Client: The target is an ABM domain-containing protein from Pseudonocardiaceae: MTTTETGVFRVLLEIDIGDTPPSDFFAAWDRMAATAGRAPGILAQSLNAHTRETGRYFVVSEWDTPEDFRAFSAGEAHEELAKALKALGRTVSMTGMRQVRTSPPADPEERP

The starting antibody Fv, numbered sequentially along each chain, is: VH: EVQLVESGGGLVQPGGSLRLSCAASGFTFSKFQMSWVRQAPGKGPEWVANIENLVGITHYVDSVKGRFTISRDNAKNSLYLQMNSLRAEDTAVYYCARADPLLYYFDYWGQGTLVTVSS VL: DIQMTQSPSSLSASVGDRVTVTCRASEFIRSYVNWYQQKPGKAPKVLIYAADSLESGVPSRFSGSGSGTDFTLTISSLQPEDFATYYCQQSGPDGSTFGQGTKLEIK

Backbone model:
Amino acid sequence: MTTTETGVFRVLLEIDIGDTPPSDFFAAWDRMAATAGRAPGILAQSLNAHTRETGRYFVVSEWDTPEDFRAFSAGEAHEELAKALKALGRTVSMTGMRQVRTSPPADPEERP
Amino acid sequence: EVQLVESGGGLVQPGGSLRLSCAASGFTFSKFQMSWVRQAPGKGPEWVANIENLVGITHYVDSVKGRFTISRDNAKNSLYLQMNSLRAEDTAVYYCARADPLLYYFDYWGQGTLVTVSS
Amino acid sequence: DIQMTQSPSSLSASVGDRVTVTCRASEFIRSYVNWYQQKPGKAPKVLIYAADSLESGVPSRFSGSGSGTDFTLTISSLQPEDFATYYCQQSGPDGSTFGQGTKLEIK
């Protein structure tokens, strides 16, 4: 197990889609994720539903550096994605996080 | 209810200093980019500075670089503008504004605080 | 530096009129354009964001359109409370620029 000193930069975006049908939102997110997935420095992205509140979703994106996210957020591709997301839901918040520790699961052979 | 309340404005001589404050409530302050926007008498608004919430990078309009410093204290839900080397052209109402996280339009504004720079 | 130029600088109109205000960017901006209303002694209030999206709580008589360098705010049937100054704004993560304003006065 190895921890890195520079840790992944993560952005947590919270969206409330209101009355938008979830299937319309998922379809729009899939198209947008394909575009964001080509951005320099992107490592991963996921769309997550709140376990208790209907219509509340979280996008987690993972980046090599905060500068990579900032460059994406200033670009044309982000503008198109942001407008599409705002048309489908209200942005509740955006939070930045830097990974400072990680722990992969133990190998199956090491578990009791 | 989202509220932004500015304070610290007043009359100051050219070359003087002022520190503006903005108290925020009704939302999670640390999750939003914040801006100062000023409006001189009879003119439209002018964006002055912002401070992002992700890693704390700041940006300034060229006319205030080196003289003004934007800062925030997330524990106190407060935004600040330190204004040094003030000039007559800095005379304006100064507004605290919250930026939408994705599109950066200003969805909430305070009532403003007046700064007058005059001999 | 991007400049946002509004037209007209002022206009007079009557209750019930359809009014159009335009905003032109000095270059192709590819960024977000927003519209604000400001009444005397008050802070600006956002009406339209991303060129054509209506802010929550804003009456549907307000609409926006445009792309590239030319943007338009339309009020389909003026009401007494709509007499105010209107500003366009180009916004982004690194800063923003406002137009000089369009004052809408009662005729």

Consultant: All structures and binding effects here are model predictions, so experiments could show something different.

Client: What does VH Y104E do?

Consultant: The modelled interaction is essentially unchanged. In CDR-H3, the tyrosine only grazes the target's S73 and H78, whereas glutamate forms a salt bridge with its R70. VH I57 and VH L102 lose some packing, which may offset that gain. The starting design stays.

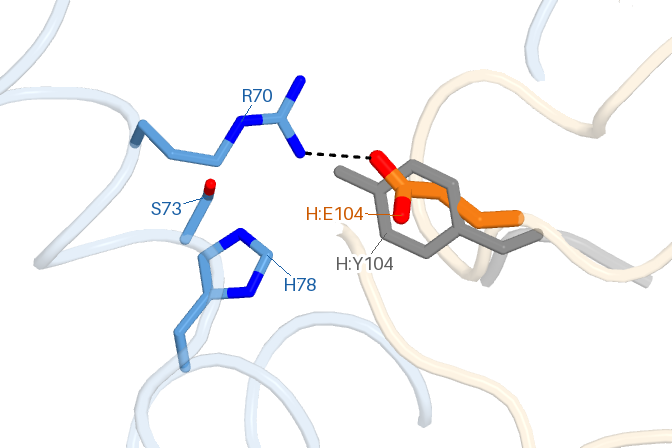
VH Y104E near target R70, S73 and H78, with old side chains gray, new ones orange and target residues blue. Here and below, any dashes link polar atoms that lie close in one sampled model; the discussion ignores those that don't recur across predictions.

Client: And VH I57L with VH Y104H?

Consultant: Predicted affinity holds level, so neither swap is kept. In CDR-H2, leucine rests against the target's R70 just as isoleucine does. The histidine finds no lasting partner, but the tyrosine it replaces has little contact to lose.

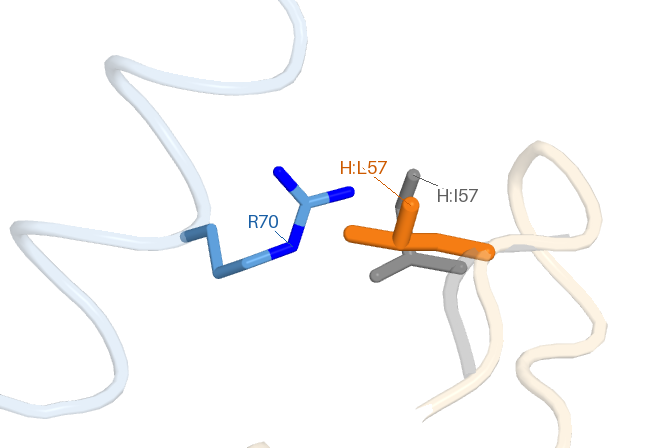
VH I57L beside target R70.

Client: What about VH I57T with VL Y32R?

Consultant: This mutant is expected to enhance affinity and becomes the best design so far. Threonine stays against the target's R70 and adds a hydrogen bond, which isoleucine's side chain cannot make. In CDR-L1, arginine gives up the tyrosine's hydrogen bonds to target H78 and E79 and only brushes A74 and E79. Elsewhere, VH K31 gains a salt bridge with target E14. The swaps arrive together, so neither can take the credit alone.

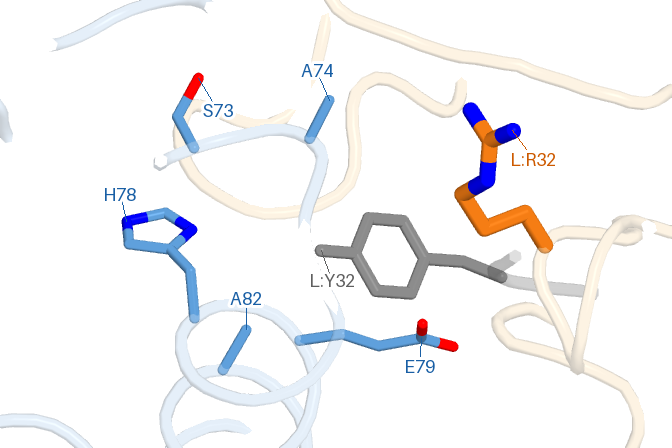
VL Y32R among target S73, A74, H78, E79 and A82.

Client: How does VH L102N fare on that background?

Consultant: The modelled interaction gets much weaker. This CDR-H3 leucine nestles against the target's H78, A82 and V92, between a helix and a strand. Asparagine trades that packing for a hydrogen bond to target T91, probably a poor exchange in a largely nonpolar spot.

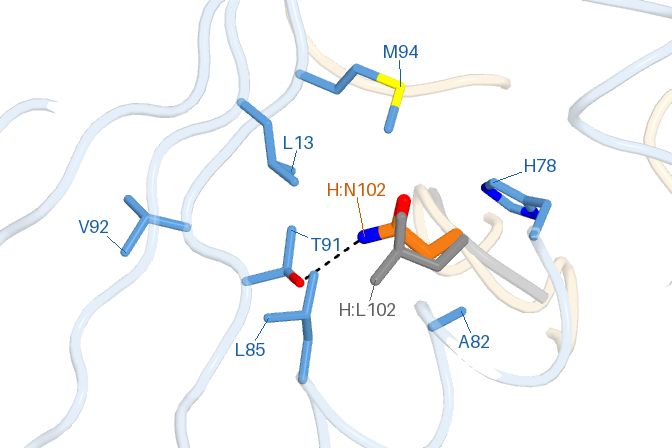
VH L102N with target L13, H78, A82, T91 and V92.

Client: What happens with VH N53Q?

Consultant: The modelled interaction gets stronger, making this the best design so far, with VH I57T and VL Y32R retained. Both amides hydrogen-bond from CDR-H2 to the backbone of the target's M94. With glutamine, CDR-H1 also engages that strand: VH K31 makes a backbone-to-backbone hydrogen bond with M94 and contacts T95, while VH F32 meets S93. The longer side chain may seat both loops better, outweighing lost salt bridges to target E14 and R70.

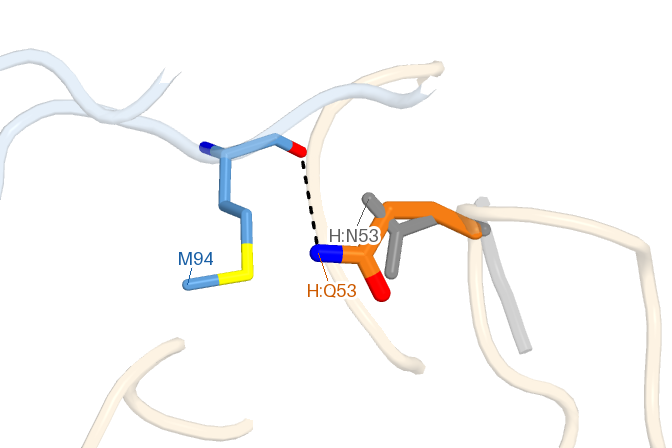
VH N53Q beside target M94.

Client: And VH P101K?

Consultant: It is expected to reduce affinity sharply. The CDR-H3 proline lies against the target's T91, S93 and M94. Lysine replaces this with a hydrogen bond to the backbone of target V92, and the new CDR-H1 contacts disappear. Proline's compact, rigid ring may help hold the loops against the strand.

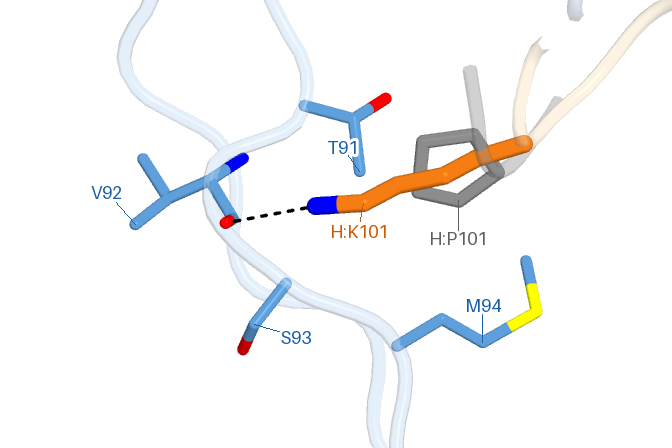
VH P101K along target T91, V92, S93 and M94.

Client: What about VH T57R with VH P101R?

Consultant: The modelled interaction becomes far weaker. VH R57 exchanges the hydrogen bond to the target's R70 for a salt bridge with its E67. VH R101 reaches target V92 and S93, but the same CDR-H1 contacts vanish as with lysine. That suggests losing proline matters, though the other swap may contribute.

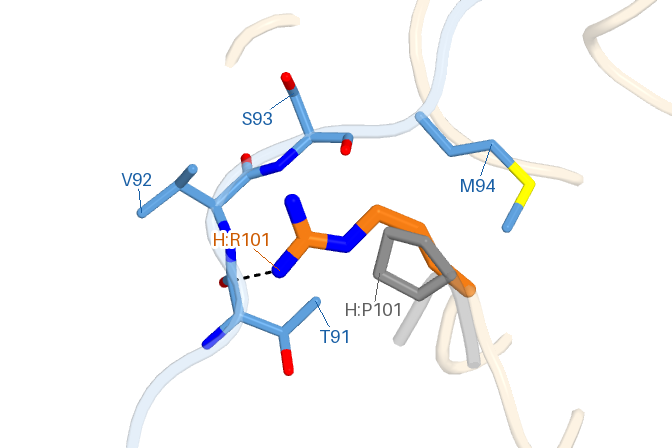
VH P101R along target T91, V92, S93 and M94.

Client: How do VH Y105Q and VL R32H do together?

Consultant: They are expected to reduce affinity. The CDR-H3 tyrosine both hydrogen-bonds to and lies against the target's K86, which glutamine hardly reaches. In the best design so far, VL R32 has a salt bridge to target E79 and a hydrogen bond to the backbone of A74. Histidine keeps only the packing on E79. Either loss could be responsible.

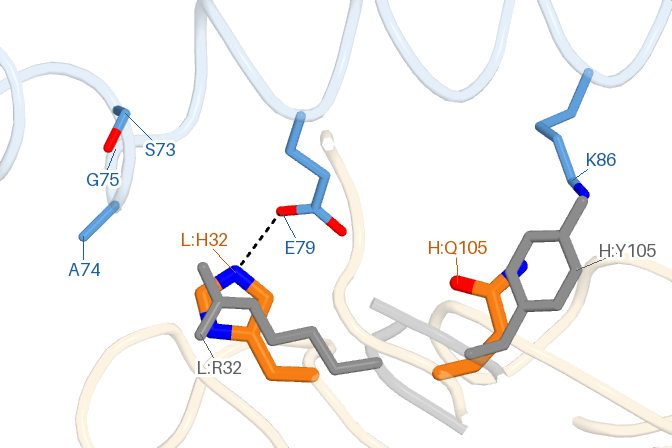
VL R32H and VH Y105Q with target A74, E79 and K86.

Client: And VH P101N with VH L102Y?

Consultant: This mutant's modelled interaction is much weaker. Of the proline's target partners, asparagine keeps only M94. Tyrosine preserves the leucine's contacts with target L13, A82 and T91, exchanging K86 for H78. Since its ring still packs, the missing proline is a plausible cause, but the pair leaves that open.

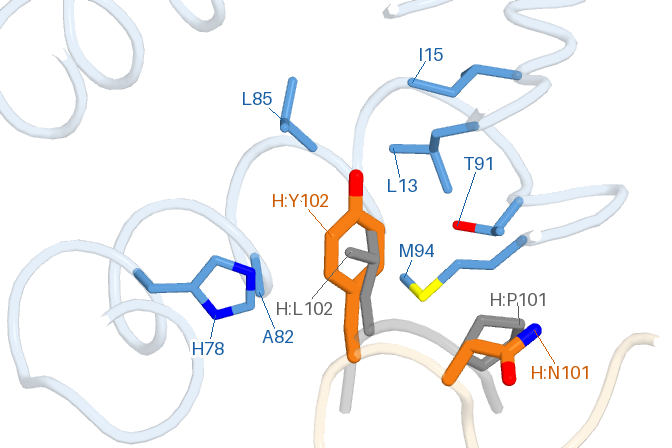
VH P101N and VH L102Y with target L13, H78, A82, T91 and M94.

Client: What does VL D52W do?

Consultant: Expected affinity hardly moves, and the swap is left out. The CDR-L2 aspartate's salt bridge with the target's K83 goes, and tryptophan makes no stable contact. VL S31 picks up hydrogen bonds to target E79 and K83, which may compensate.

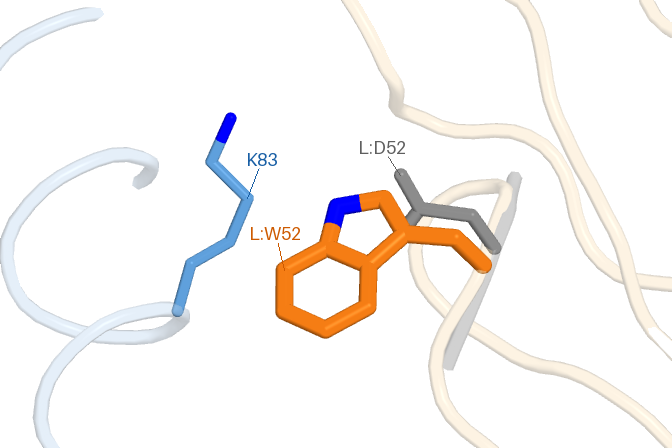
VL D52W near target K83.

Client: And VH V55T?

Consultant: The modelled interaction stays about as strong, so valine remains. Threonine has a similar branched shape and preserves this CDR-H2 position's packing on the target's F9 and P66. It adds a hydrogen bond to target R70, and VH E52 regains its salt bridge there. The contacts don't explain why these bring no gain.

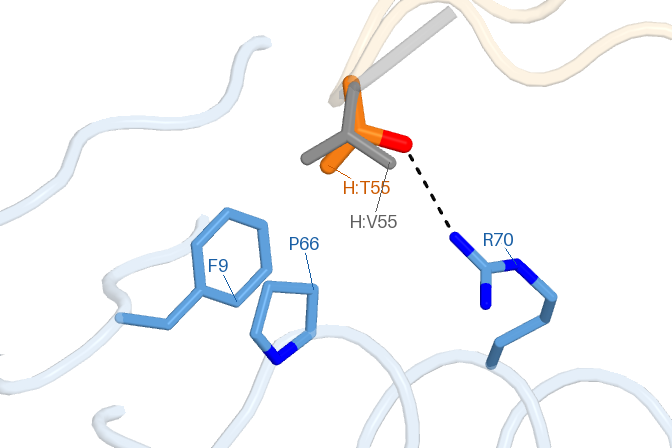
VH V55T with target F9, P66 and R70.

Client: What about VH F32L with VH L103D?

Consultant: The modelled interaction gets weaker. In CDR-H1, leucine only skims the target's S93, where phenylalanine packs. In CDR-H3, aspartate largely loses the leucine's hold on target A82 and K86, and forms no salt bridge with that lysine. Both swaps remove nonpolar surface, so either may matter.

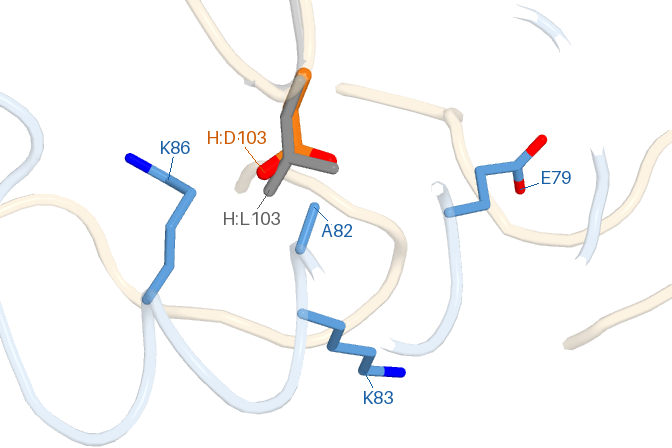
VH L103D near target E79, A82, K83 and K86.

Client: How does VH Q53A fare?

Consultant: A large reduction in affinity is expected. Alanine's methyl group cannot hydrogen-bond to the backbone of the target's M94, and VH K31 loses its own bond there too. Salt bridges to target E14 and R70 return without rescuing the mutant, suggesting that attachment to the strand matters more.

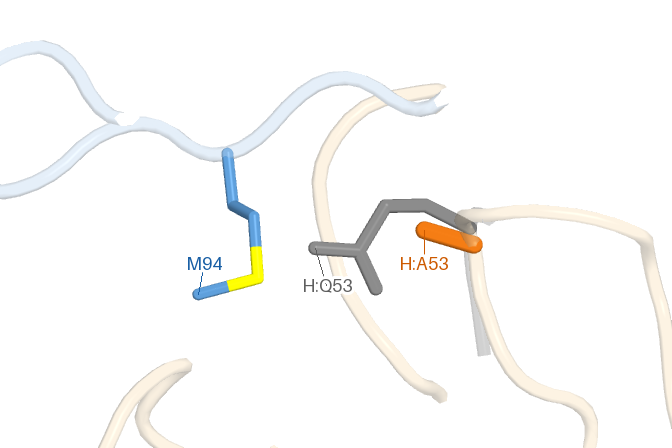
VH Q53A beside target M94.

Client: And VH L54K?

Consultant: The modelled interaction weakens greatly. This CDR-H2 leucine sits against the target's F69, M94 and T95, while lysine just brushes T95. Neighbouring VH V55 loses target F9, and VH K31 ends up near the like-charged target R56. A charged side chain probably suits this greasy patch poorly.

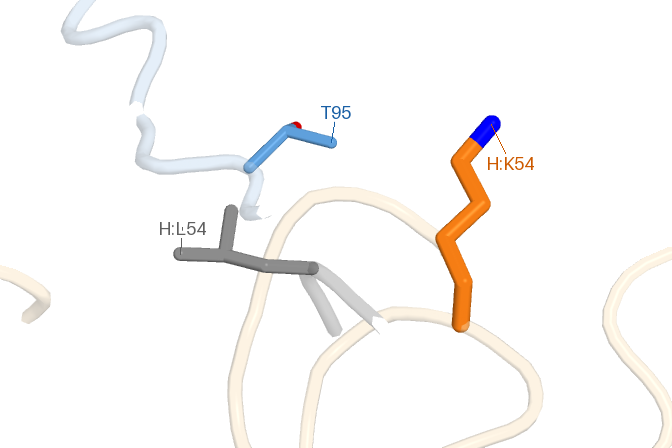
VH L54K near target T95, with the old binder laid onto the new pose.

Client: What happens with VH L102G?

Consultant: It is expected to reduce affinity. In the best design so far, leucine contacts the target's L13, A82, K86 and T91. Glycine has no side chain to fill that space and makes only glancing contact with H78 and A82. The drop is smaller than asparagine's on the earlier background, perhaps because a gap costs less than a buried polar group.

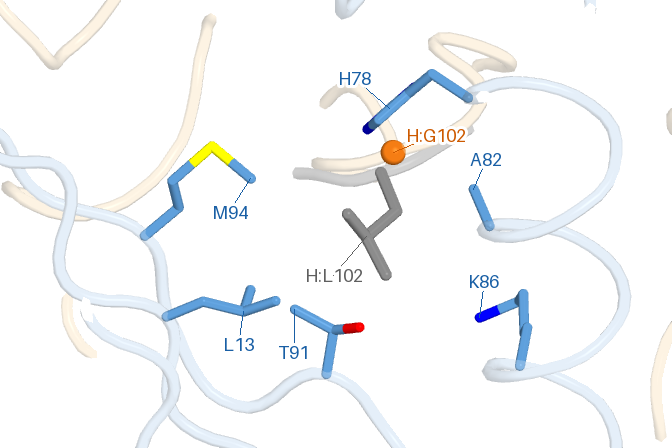
VH L102G with target L13, H78, A82, K86 and T91.

Client: What about VH D100N with VH L103E?

Consultant: Together they make the modelled interaction much weaker. Neutral asparagine loses the CDR-H3 aspartate's salt bridge to the target's K86. Glutamate keeps the leucine's contact with target A82 but not K86, and VH Y105 also stops packing on that lysine. Moving the negative charge along the loop apparently fails to preserve the grip on K86, though each swap's share is unclear.

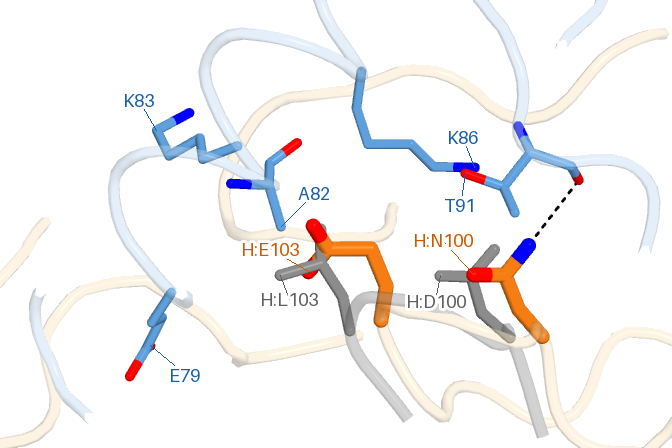
VH D100N and VH L103E with target A82, K86 and T91.

Client: And VH E52D with VL P93V?

Consultant: No real change in affinity is expected, and neither is adopted. Either acid in CDR-H2 makes only marginal contact with the target's R70. In CDR-L3, valine covers target A74 as proline does, so the interface is much the same.

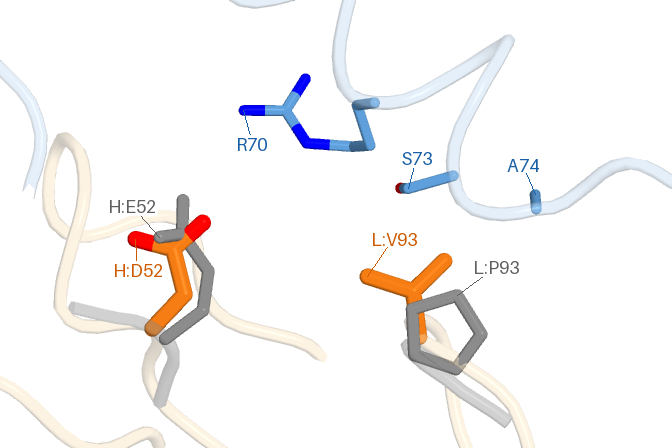
VH E52D and VL P93V with target R70, S73 and A74.

Client: How about VH V55A with VH Y105R?

Consultant: This mutant is expected to reduce affinity substantially. Alanine still reaches the target's P66 but loses F9. Arginine replaces the tyrosine's hydrogen bond and packing on target K86 with a nearby positive charge, which probably repels it. Some VL contacts with target E79 and K83 also go, and the two swaps' effects cannot be separated.

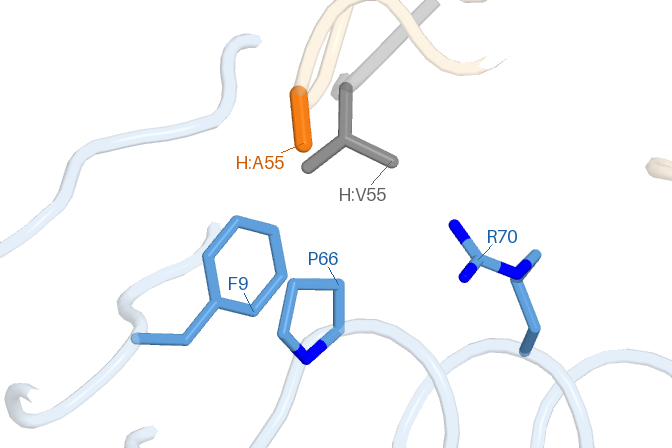
VH V55A with target F9, P66 and R70.

Client: Which design is best overall?

Consultant: The one carrying VH N53Q, VH I57T and VL Y32R. Its modelled interaction is much stronger than the starting design's, and its interface is predicted with confidence.

Its sequence is: VH: EVQLVESGGGLVQPGGSLRLSCAASGFTFSKFQMSWVRQAPGKGPEWVANIEQLVGTTHYVDSVKGRFTISRDNAKNSLYLQMNSLRAEDTAVYYCARADPLLYYFDYWGQGTLVTVSS VL: DIQMTQSPSSLSASVGDRVTVTCRASEFIRSRVNWYQQKPGKAPKVLIYAADSLESGVPSRFSGSGSGTDFTLTISSLQPEDFATYYCQQSGPDGSTFGQGTKLEIK

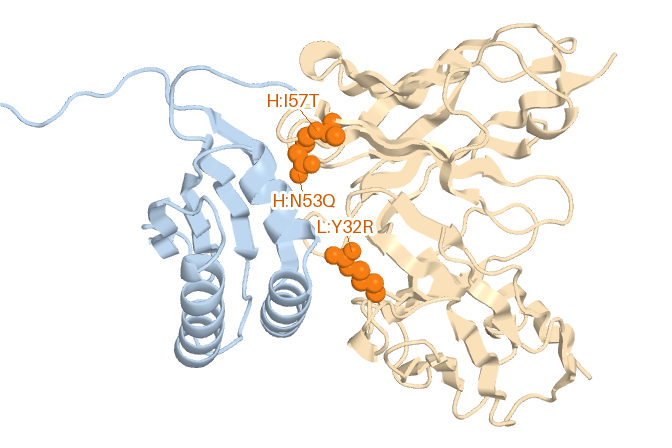
The final complex, with the target pale blue, the binder pale orange and side chains that differ from the start as orange spheres.

Client: What does this target want from a binder?

Consultant: The predictions favor a close fit along the target's strand from T91 to T95. Glutamine at VH 53 bonds to the backbone of M94, with VH K31 and a compact proline at VH 101 alongside. They also favor leucine at VH 54, against target F69 and M94, and at VH 102, between strand and helix. Valine or threonine suits VH 55, against target F9 and P66.

On the helices, the favored design surrounds target K86 with an acid at VH 100, leucine at VH 103 and tyrosine at VH 105. It meets target R70 with threonine at VH 57 and E79 with arginine at VL 32. The evidence for these five comes from paired swaps, so it is less certain. VH 52, VH 104, VL 52 and VL 93 tolerate the replacements tried.

The predictions argue against putting charge at VH 54, shortening VH 53 to alanine, making VH 102 small or polar, replacing VH P101 with long basic residues, and probably placing positive charge beside target K86. An extra salt bridge or hydrogen bond does little for predicted affinity when it costs packing or the hold on the strand.